# Reading an Acidic Loop: Antibody Edits Against YafO

A glutamate stands in an exposed loop of this target, with an aspartate right behind it. What should an antibody place opposite two neighbouring negative charges, and what should surround that contact? The target is the mRNA interferase YafO from Alteromonadales, a toxin that cuts messenger RNA. The binder is an antibody Fv, made of a heavy chain (VH) and a light chain (VL). All structures here are models, and every verdict on binding comes from computation, not from an experiment.

Target sequence: MEVSVEFSAKLEAGIEQYEFKIKPLQADLEAYFSGIKKPHYLGKDAPFERPEGIESAEVHHLHVFIEGISCLDTWEKSKTSDSYIVYTYGYMNEDAHLVMAIIKDGAHKKCRNHSTMRDFKKIAEEFREKC

Starting design: VH: EVKLEESGGGLVQPGGSMKLSCAASGFNIYRRHFDWVRQSPEKGLEWVAEIKNIYYNYAIHYAESVKGRFTVSRDDSKSSVYLQMNSLRAEDTGIYYCSGSRMQYWGQGTLVTVSA VL: QVVLTQSPGIMSASPGEKVTITCSASSSVSKFYWFQQKPGTSPKLWIYSTSKLFSGVPARFRGSGSGTSYSLTISRMEAEDAATYYCQQHSSKTATFGGGTKLEIK

Residues are numbered sequentially along each chain. The glutamate is the target's E94 and the aspartate is D95. In the starting model, VH R32 forms salt bridges with both, and VH S101 hydrogen-bonds to E94. VH R102 and VH Q104 reach the backbone of the target's Y91 and M92. VL Y48 and VL F54 rest against M92, while VL K52 pairs with the target's E129. This design is the first reference; an edit joins the reference only when its variant is predicted to be better.

## VH Y55P

Q: VH Y55, in CDR-H2, hydrogen-bonds to the target's D45 and lies against D45, P47 and H60. What happens when proline replaces this large polar ring?

A: The variant is predicted to improve binding, so Y55P enters the reference. P55 touches only D45, but VH R31 now forms a salt bridge with D45, giving up its hydrogen bond to H97. VH F27 also meets M1, and VH Y30 meets G35. A likely reason is that a positive charge answers D45 better than the tyrosine did.

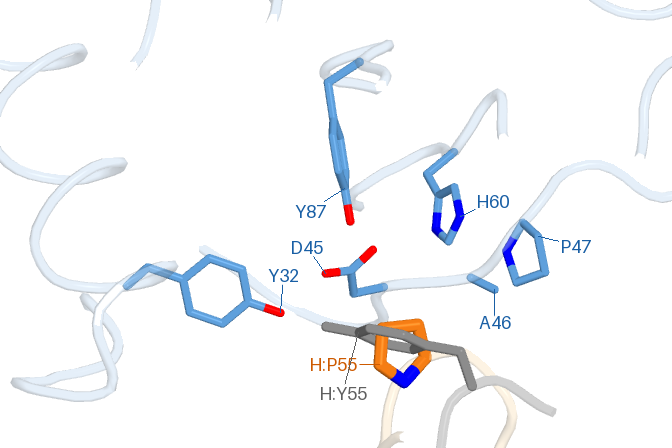
VH Y55P with target residues Y32, D45, A46, P47, H60 and Y87; the old side chain is gray, the new one orange and the target's residues blue. These views use one predicted model apiece and draw its polar contacts as dashes; the text follows the consensus of the predictions, so the two can differ.

## VL Y48I

Q: VL Y48 is a framework residue whose ring lies against the target's Y91 and M92. Can isoleucine, greasy but not aromatic, do the same job?

A: This variant comes out behind in the prediction, and the reference stays as it was. I48 still touches Y91 and M92. Elsewhere VH R102 gains a salt bridge with the target's E58, while VH F27 loses M1. The contact partners alone don't explain the result; the smaller, non-aromatic side chain may simply cover this patch less well.

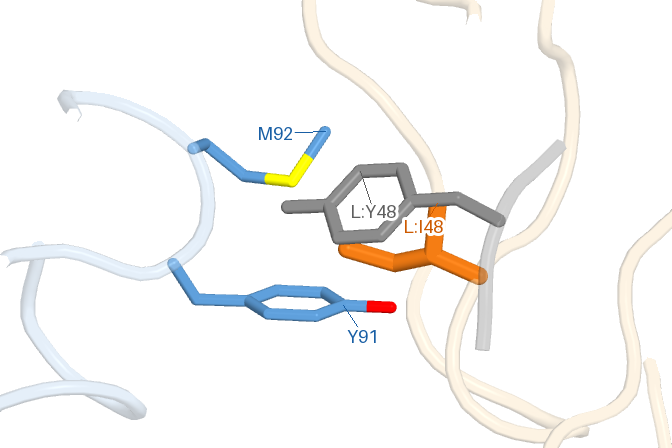
VL Y48I with target residues Y91 and M92.

## VH Y56L and VL Y33H

Q: VH Y56, in CDR-H2, lies against the target's P47 and H60 and hydrogen-bonds to E58. VL Y33, in CDR-L1, hydrogen-bonds to Y91. What if they become leucine and histidine together?

A: The pair is computed to be unfavorable, and neither edit is kept. H33 keeps the bond to Y91 and adds packing against it, but L56 touches only E58. VH R31 also shifts to H97, losing its links to D45 and Y87. Leucine cannot hydrogen-bond to E58 through its side chain, which probably hurts, although the two edits cannot be judged apart.

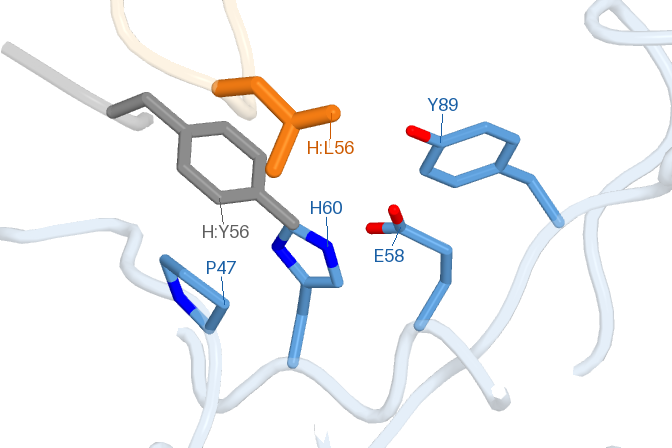
VH Y56L with target residues P47, E58, H60 and Y89.

## VH P55H and VH Y56R

Q: VH P55 now rests on the target's D45, and its neighbour Y56 holds P47, H60 and E58. Would histidine and arginine here make a richer contact?

A: Richer, yes, yet the variant is predicted to impair binding, and the reference keeps P55 and Y56. H55 reaches F33, H60, Y87 and Y89, and R56 forms a salt bridge with E58. Meanwhile VH R31 loses its salt bridge with D45, and VH R32 loses the one with E94. Those lost charge pairs may outweigh the gains, though the contacts don't settle it.

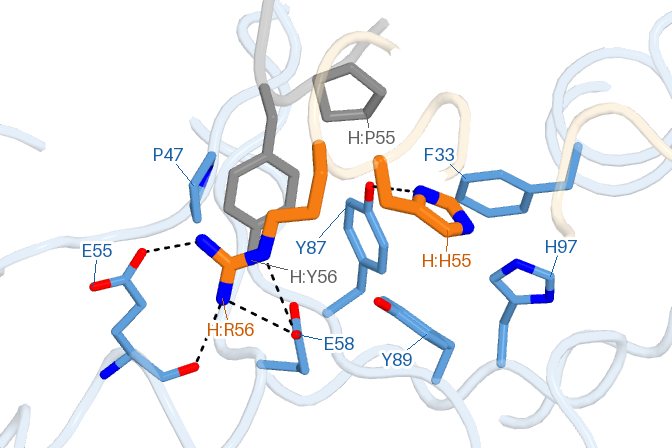
VH P55H and VH Y56R with target residues F33, P47, E55, E58, Y87, Y89 and H97.

## VH R31Y

Q: VH R31, in CDR-H1, lies against the target's F33, forms a salt bridge with D45 and hydrogen-bonds to Y87. Can tyrosine, which is polar but uncharged, stand in?

A: Replacing R31 with tyrosine is predicted to be severely damaging, so the arginine stays. Y31 is hardly idle: it hydrogen-bonds to Y32, D45 and Y87 and lies against F33 and Y87. What it lacks is a positive charge for D45, and that is the likeliest cause.

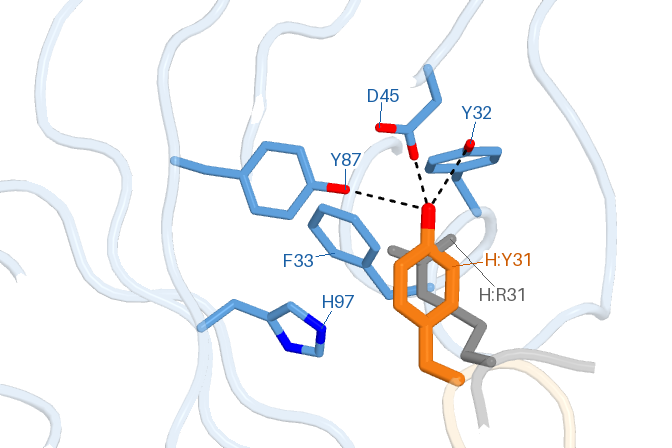
VH R31Y with target residues Y32, F33, D45, Y87 and H97.

## VH R31G

Q: The same arginine, with the same partners F33, D45 and Y87, can also be cut back to glycine. What remains when the side chain is removed altogether?

A: Affinity is expected to fall sharply, and R31 remains in the reference. G31 makes only a marginal contact with E94. VH R32 loses its salt bridge with E94 as well, while VH R102 gains one with E58. With no side chain, position 31 can offer D45 neither charge nor packing, which plausibly accounts for much of the loss.

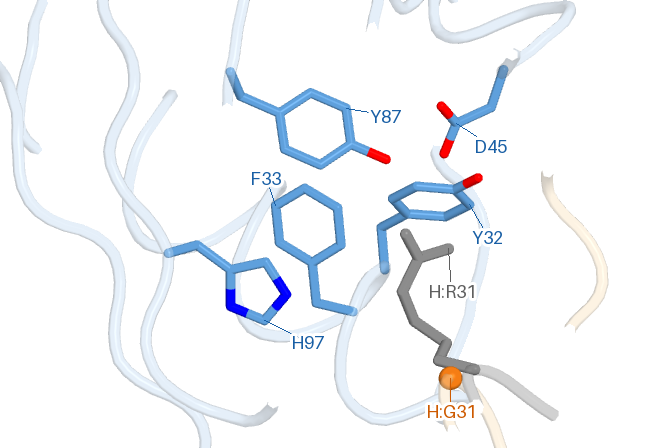
VH R31G with target residues Y32, F33, D45, Y87 and H97.

## VH S101H

Q: VH S101, in CDR-H3, is small and hydrogen-bonds to the target's E94. Might histidine, larger and also polar, serve as well?

A: It falls behind the reference in the prediction, and S101 is retained. H101 has only faint contact with M92 and E94, and the salt bridge between VH R32 and E94 disappears. The bulkier ring perhaps fits poorly in a spot that suits a small polar group.

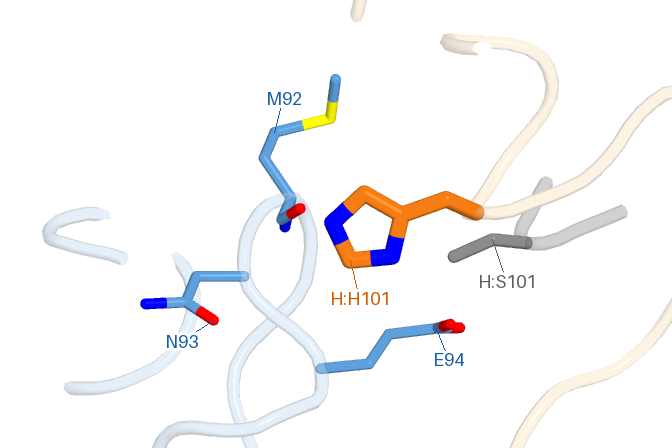
VH S101H with target residues M92, N93 and E94.

## VL Y48G

Q: VL Y48 rests on the target's Y91 and M92. If isoleucine at least leaves some bulk there, what does glycine leave?

A: Very little, and the edit is computed to be strongly unfavorable; the tyrosine stays. G48 only grazes Y91 and M92. The backbone of neighbouring VL S49 hydrogen-bonds to Y91, and S49 packs there too, but VH Q104 loses its packing on M92. Losing the whole ring likely uncovers a greasy patch that the neighbour doesn't make good.

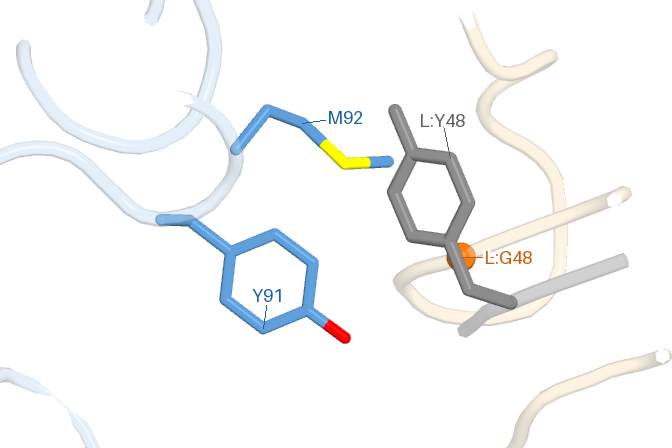
VL Y48G with target residues Y91 and M92.

## VH S101Y and VH R102W

Q: VH S101 hydrogen-bonds to the target's E94. Beside it, VH R102 hydrogen-bonds to the backbone of Y91 and packs there, with the like charge of R128 close by. Could two large aromatic residues take over?

A: The double variant lands far behind in the prediction, and both original residues are kept. The model cannot place either new side chain with confidence, so there are no new contacts to interpret. Two bulky rings side by side may be hard to fit, but the share of each edit is unknown.

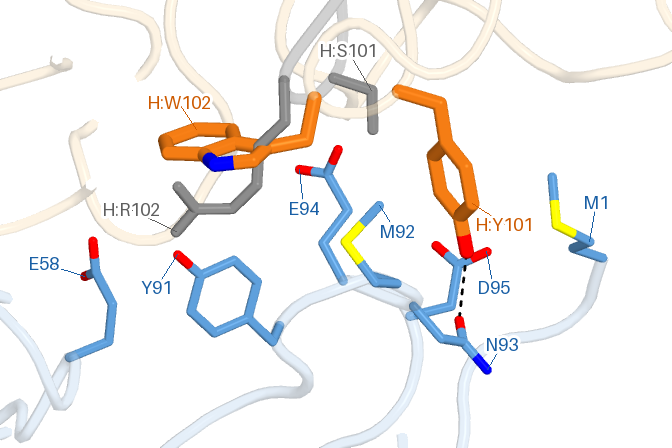
VH S101Y and VH R102W with target residues M1, E58, Y91, M92, N93, E94 and D95.

## VH F34L and VH R102K

Q: VH F34, in CDR-H1, has no steady contact with the target. VH R102 holds the backbone and side of Y91, near R128. What if they become leucine and lysine?

A: This variant comes out ahead in the prediction, and both edits join the reference. K102 keeps the bond to the Y91 backbone and the packing on Y91, and it adds a salt bridge with E94; R128 is still nearby. L34, like F34, makes no steady contact. The new charge pair may help, but F34L could contribute indirectly, and nothing here separates them.

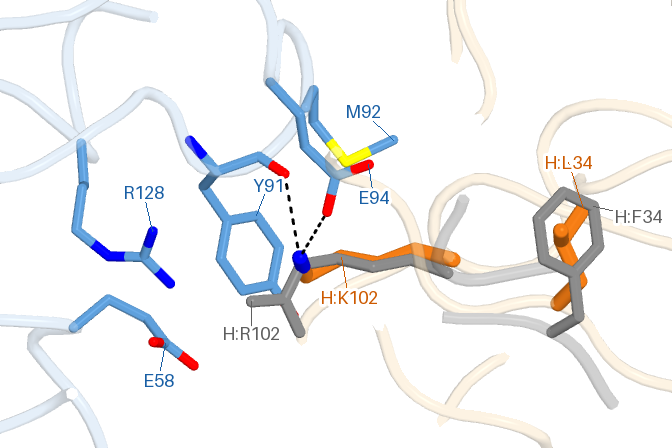
VH F34L and VH R102K with target residues E58, Y91, M92, E94 and R128.

## VH N28S and VH Q104R

Q: VH N28, in CDR-H1, hydrogen-bonds to the backbone of the target's F33 and S34. VH Q104, in CDR-H3, does the same with M92 and packs on it. Do serine and arginine preserve these holds?

A: Only one hold survives, and the pair is predicted to weaken binding, so neither edit is adopted. R104 repeats Q104's contacts, whereas S28 makes slight contact with S34 and no hydrogen bond. The shorter serine may fail to reach, though a cost from the added charge at 104 can't be excluded.

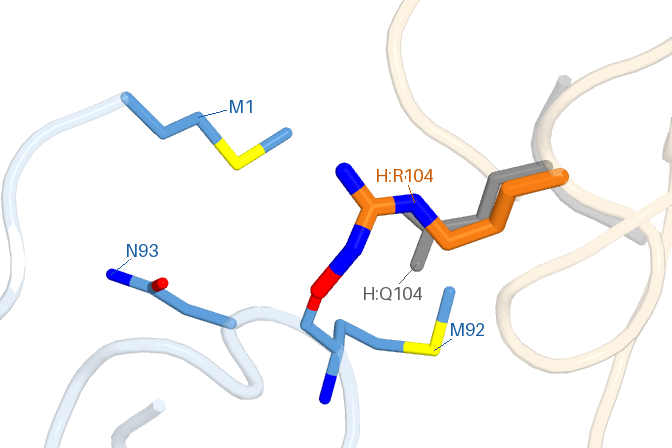
VH Q104R with target residues M1, M92 and N93.

## VH N28F and VH Y56W

Q: VH N28 bonds to the backbone of the target's F33 and S34, and VH Y56 packs on P47 while hydrogen-bonding to E58. Does more aromatic surface at both places help?

A: The model expects reduced affinity, and N28 and Y56 remain. F28 packs on M1 and S34, and W56 covers P47, E55 and E58 while keeping a hydrogen bond to E58. Added contact evidently doesn't guarantee a gain. Phenylalanine's side chain cannot replace asparagine's hydrogen bonds, a possible cause, but the edits came together.

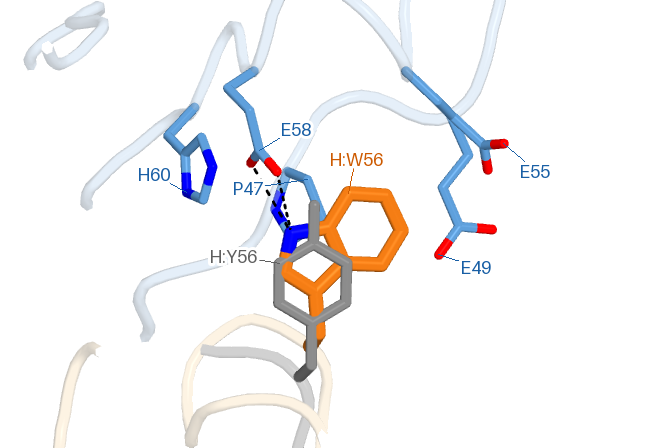
VH Y56W with target residues P47, E49, E55, E58 and H60.

## VH G26A and VH S101I

Q: VH G26, in CDR-H1, just grazes the target's M1, and VH S101 hydrogen-bonds to E94. What follows from adding a methyl group at one and a greasy branched side chain at the other?

A: Together they are computed to be unfavorable, and the reference is unchanged. A26 has no steady contact, while I101 packs on M1 and gives up the bond to E94. Isoleucine's side chain can't hydrogen-bond to that acid, a plausible reason, although G26A may also matter.

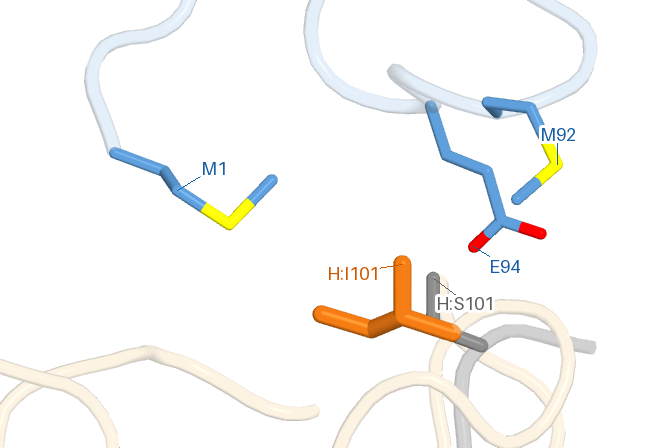
VH S101I with target residues M1, M92 and E94.

## VH N53Y and VH I54K

Q: VH N53 and VH I54, both in CDR-H2, have no steady contact with the target. Can tyrosine and lysine put these idle positions to work?

A: The variant is predicted to be advantageous, and both edits enter the reference. Y53 hydrogen-bonds to the target's Y89, while K54 still finds no steady partner. The new bond is a sensible candidate for the gain, but lysine's effect is not isolated.

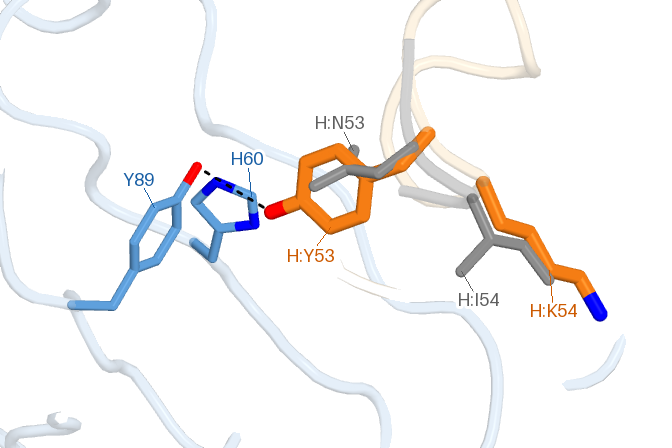
VH N53Y and VH I54K with target residues H60 and Y89.

## The overall best design

The best design carries Y55P, F34L, R102K, N53Y and I54K, all in VH, and is predicted to bind far better than the starting design.

Final design: VH: EVKLEESGGGLVQPGGSMKLSCAASGFNIYRRHLDWVRQSPEKGLEWVAEIKYKPYNYAIHYAESVKGRFTVSRDDSKSSVYLQMNSLRAEDTGIYYCSGSKMQYWGQGTLVTVSA VL: QVVLTQSPGIMSASPGEKVTITCSASSSVSKFYWFQQKPGTSPKLWIYSTSKLFSGVPARFRGSGSGTSYSLTISRMEAEDAATYYCQQHSSKTATFGGGTKLEIK

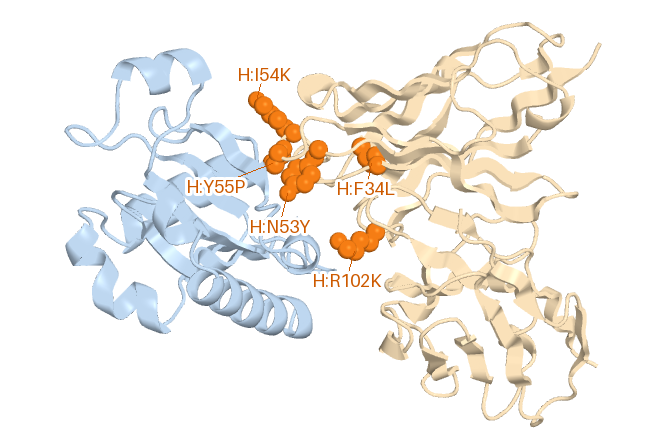
The whole final complex, with the target pale blue, the binder pale orange, and side chains that differ from the start as orange spheres.

## What this target wants from a binder

The predictions favor positive charge opposite the target's acids. VH R31 answers D45, and both of its single replacements are heavily penalized, even the tyrosine that keeps several hydrogen bonds. VH R32 faces E94 and D95, and VL K52 faces E129, though neither was varied. At VH 102, lysine looks good, with the doubt that F34L came along.

Around M92 and Y91, they favor an aromatic side chain at VL 48: isoleucine loses ground and glycine loses far more. At VH 101, keep the small, polar serine beside E94. Histidine alone is predicted to be worse, and tyrosine and isoleucine also fail, each with a companion edit.

In CDR-H2, proline at VH 55 is favored over the original tyrosine, and tyrosine at VH 56 outlasts leucine, arginine and tryptophan, each tried in a pair. Tyrosine at VH 53 is promising, but it arrived with I54K. Asparagine at VH 28 seems worth keeping for its backbone bonds, again on paired evidence. Above all, avoid trading a charge pair or a well-placed hydrogen bond for mere bulk: several variants here gain contacts and are still predicted to bind less well.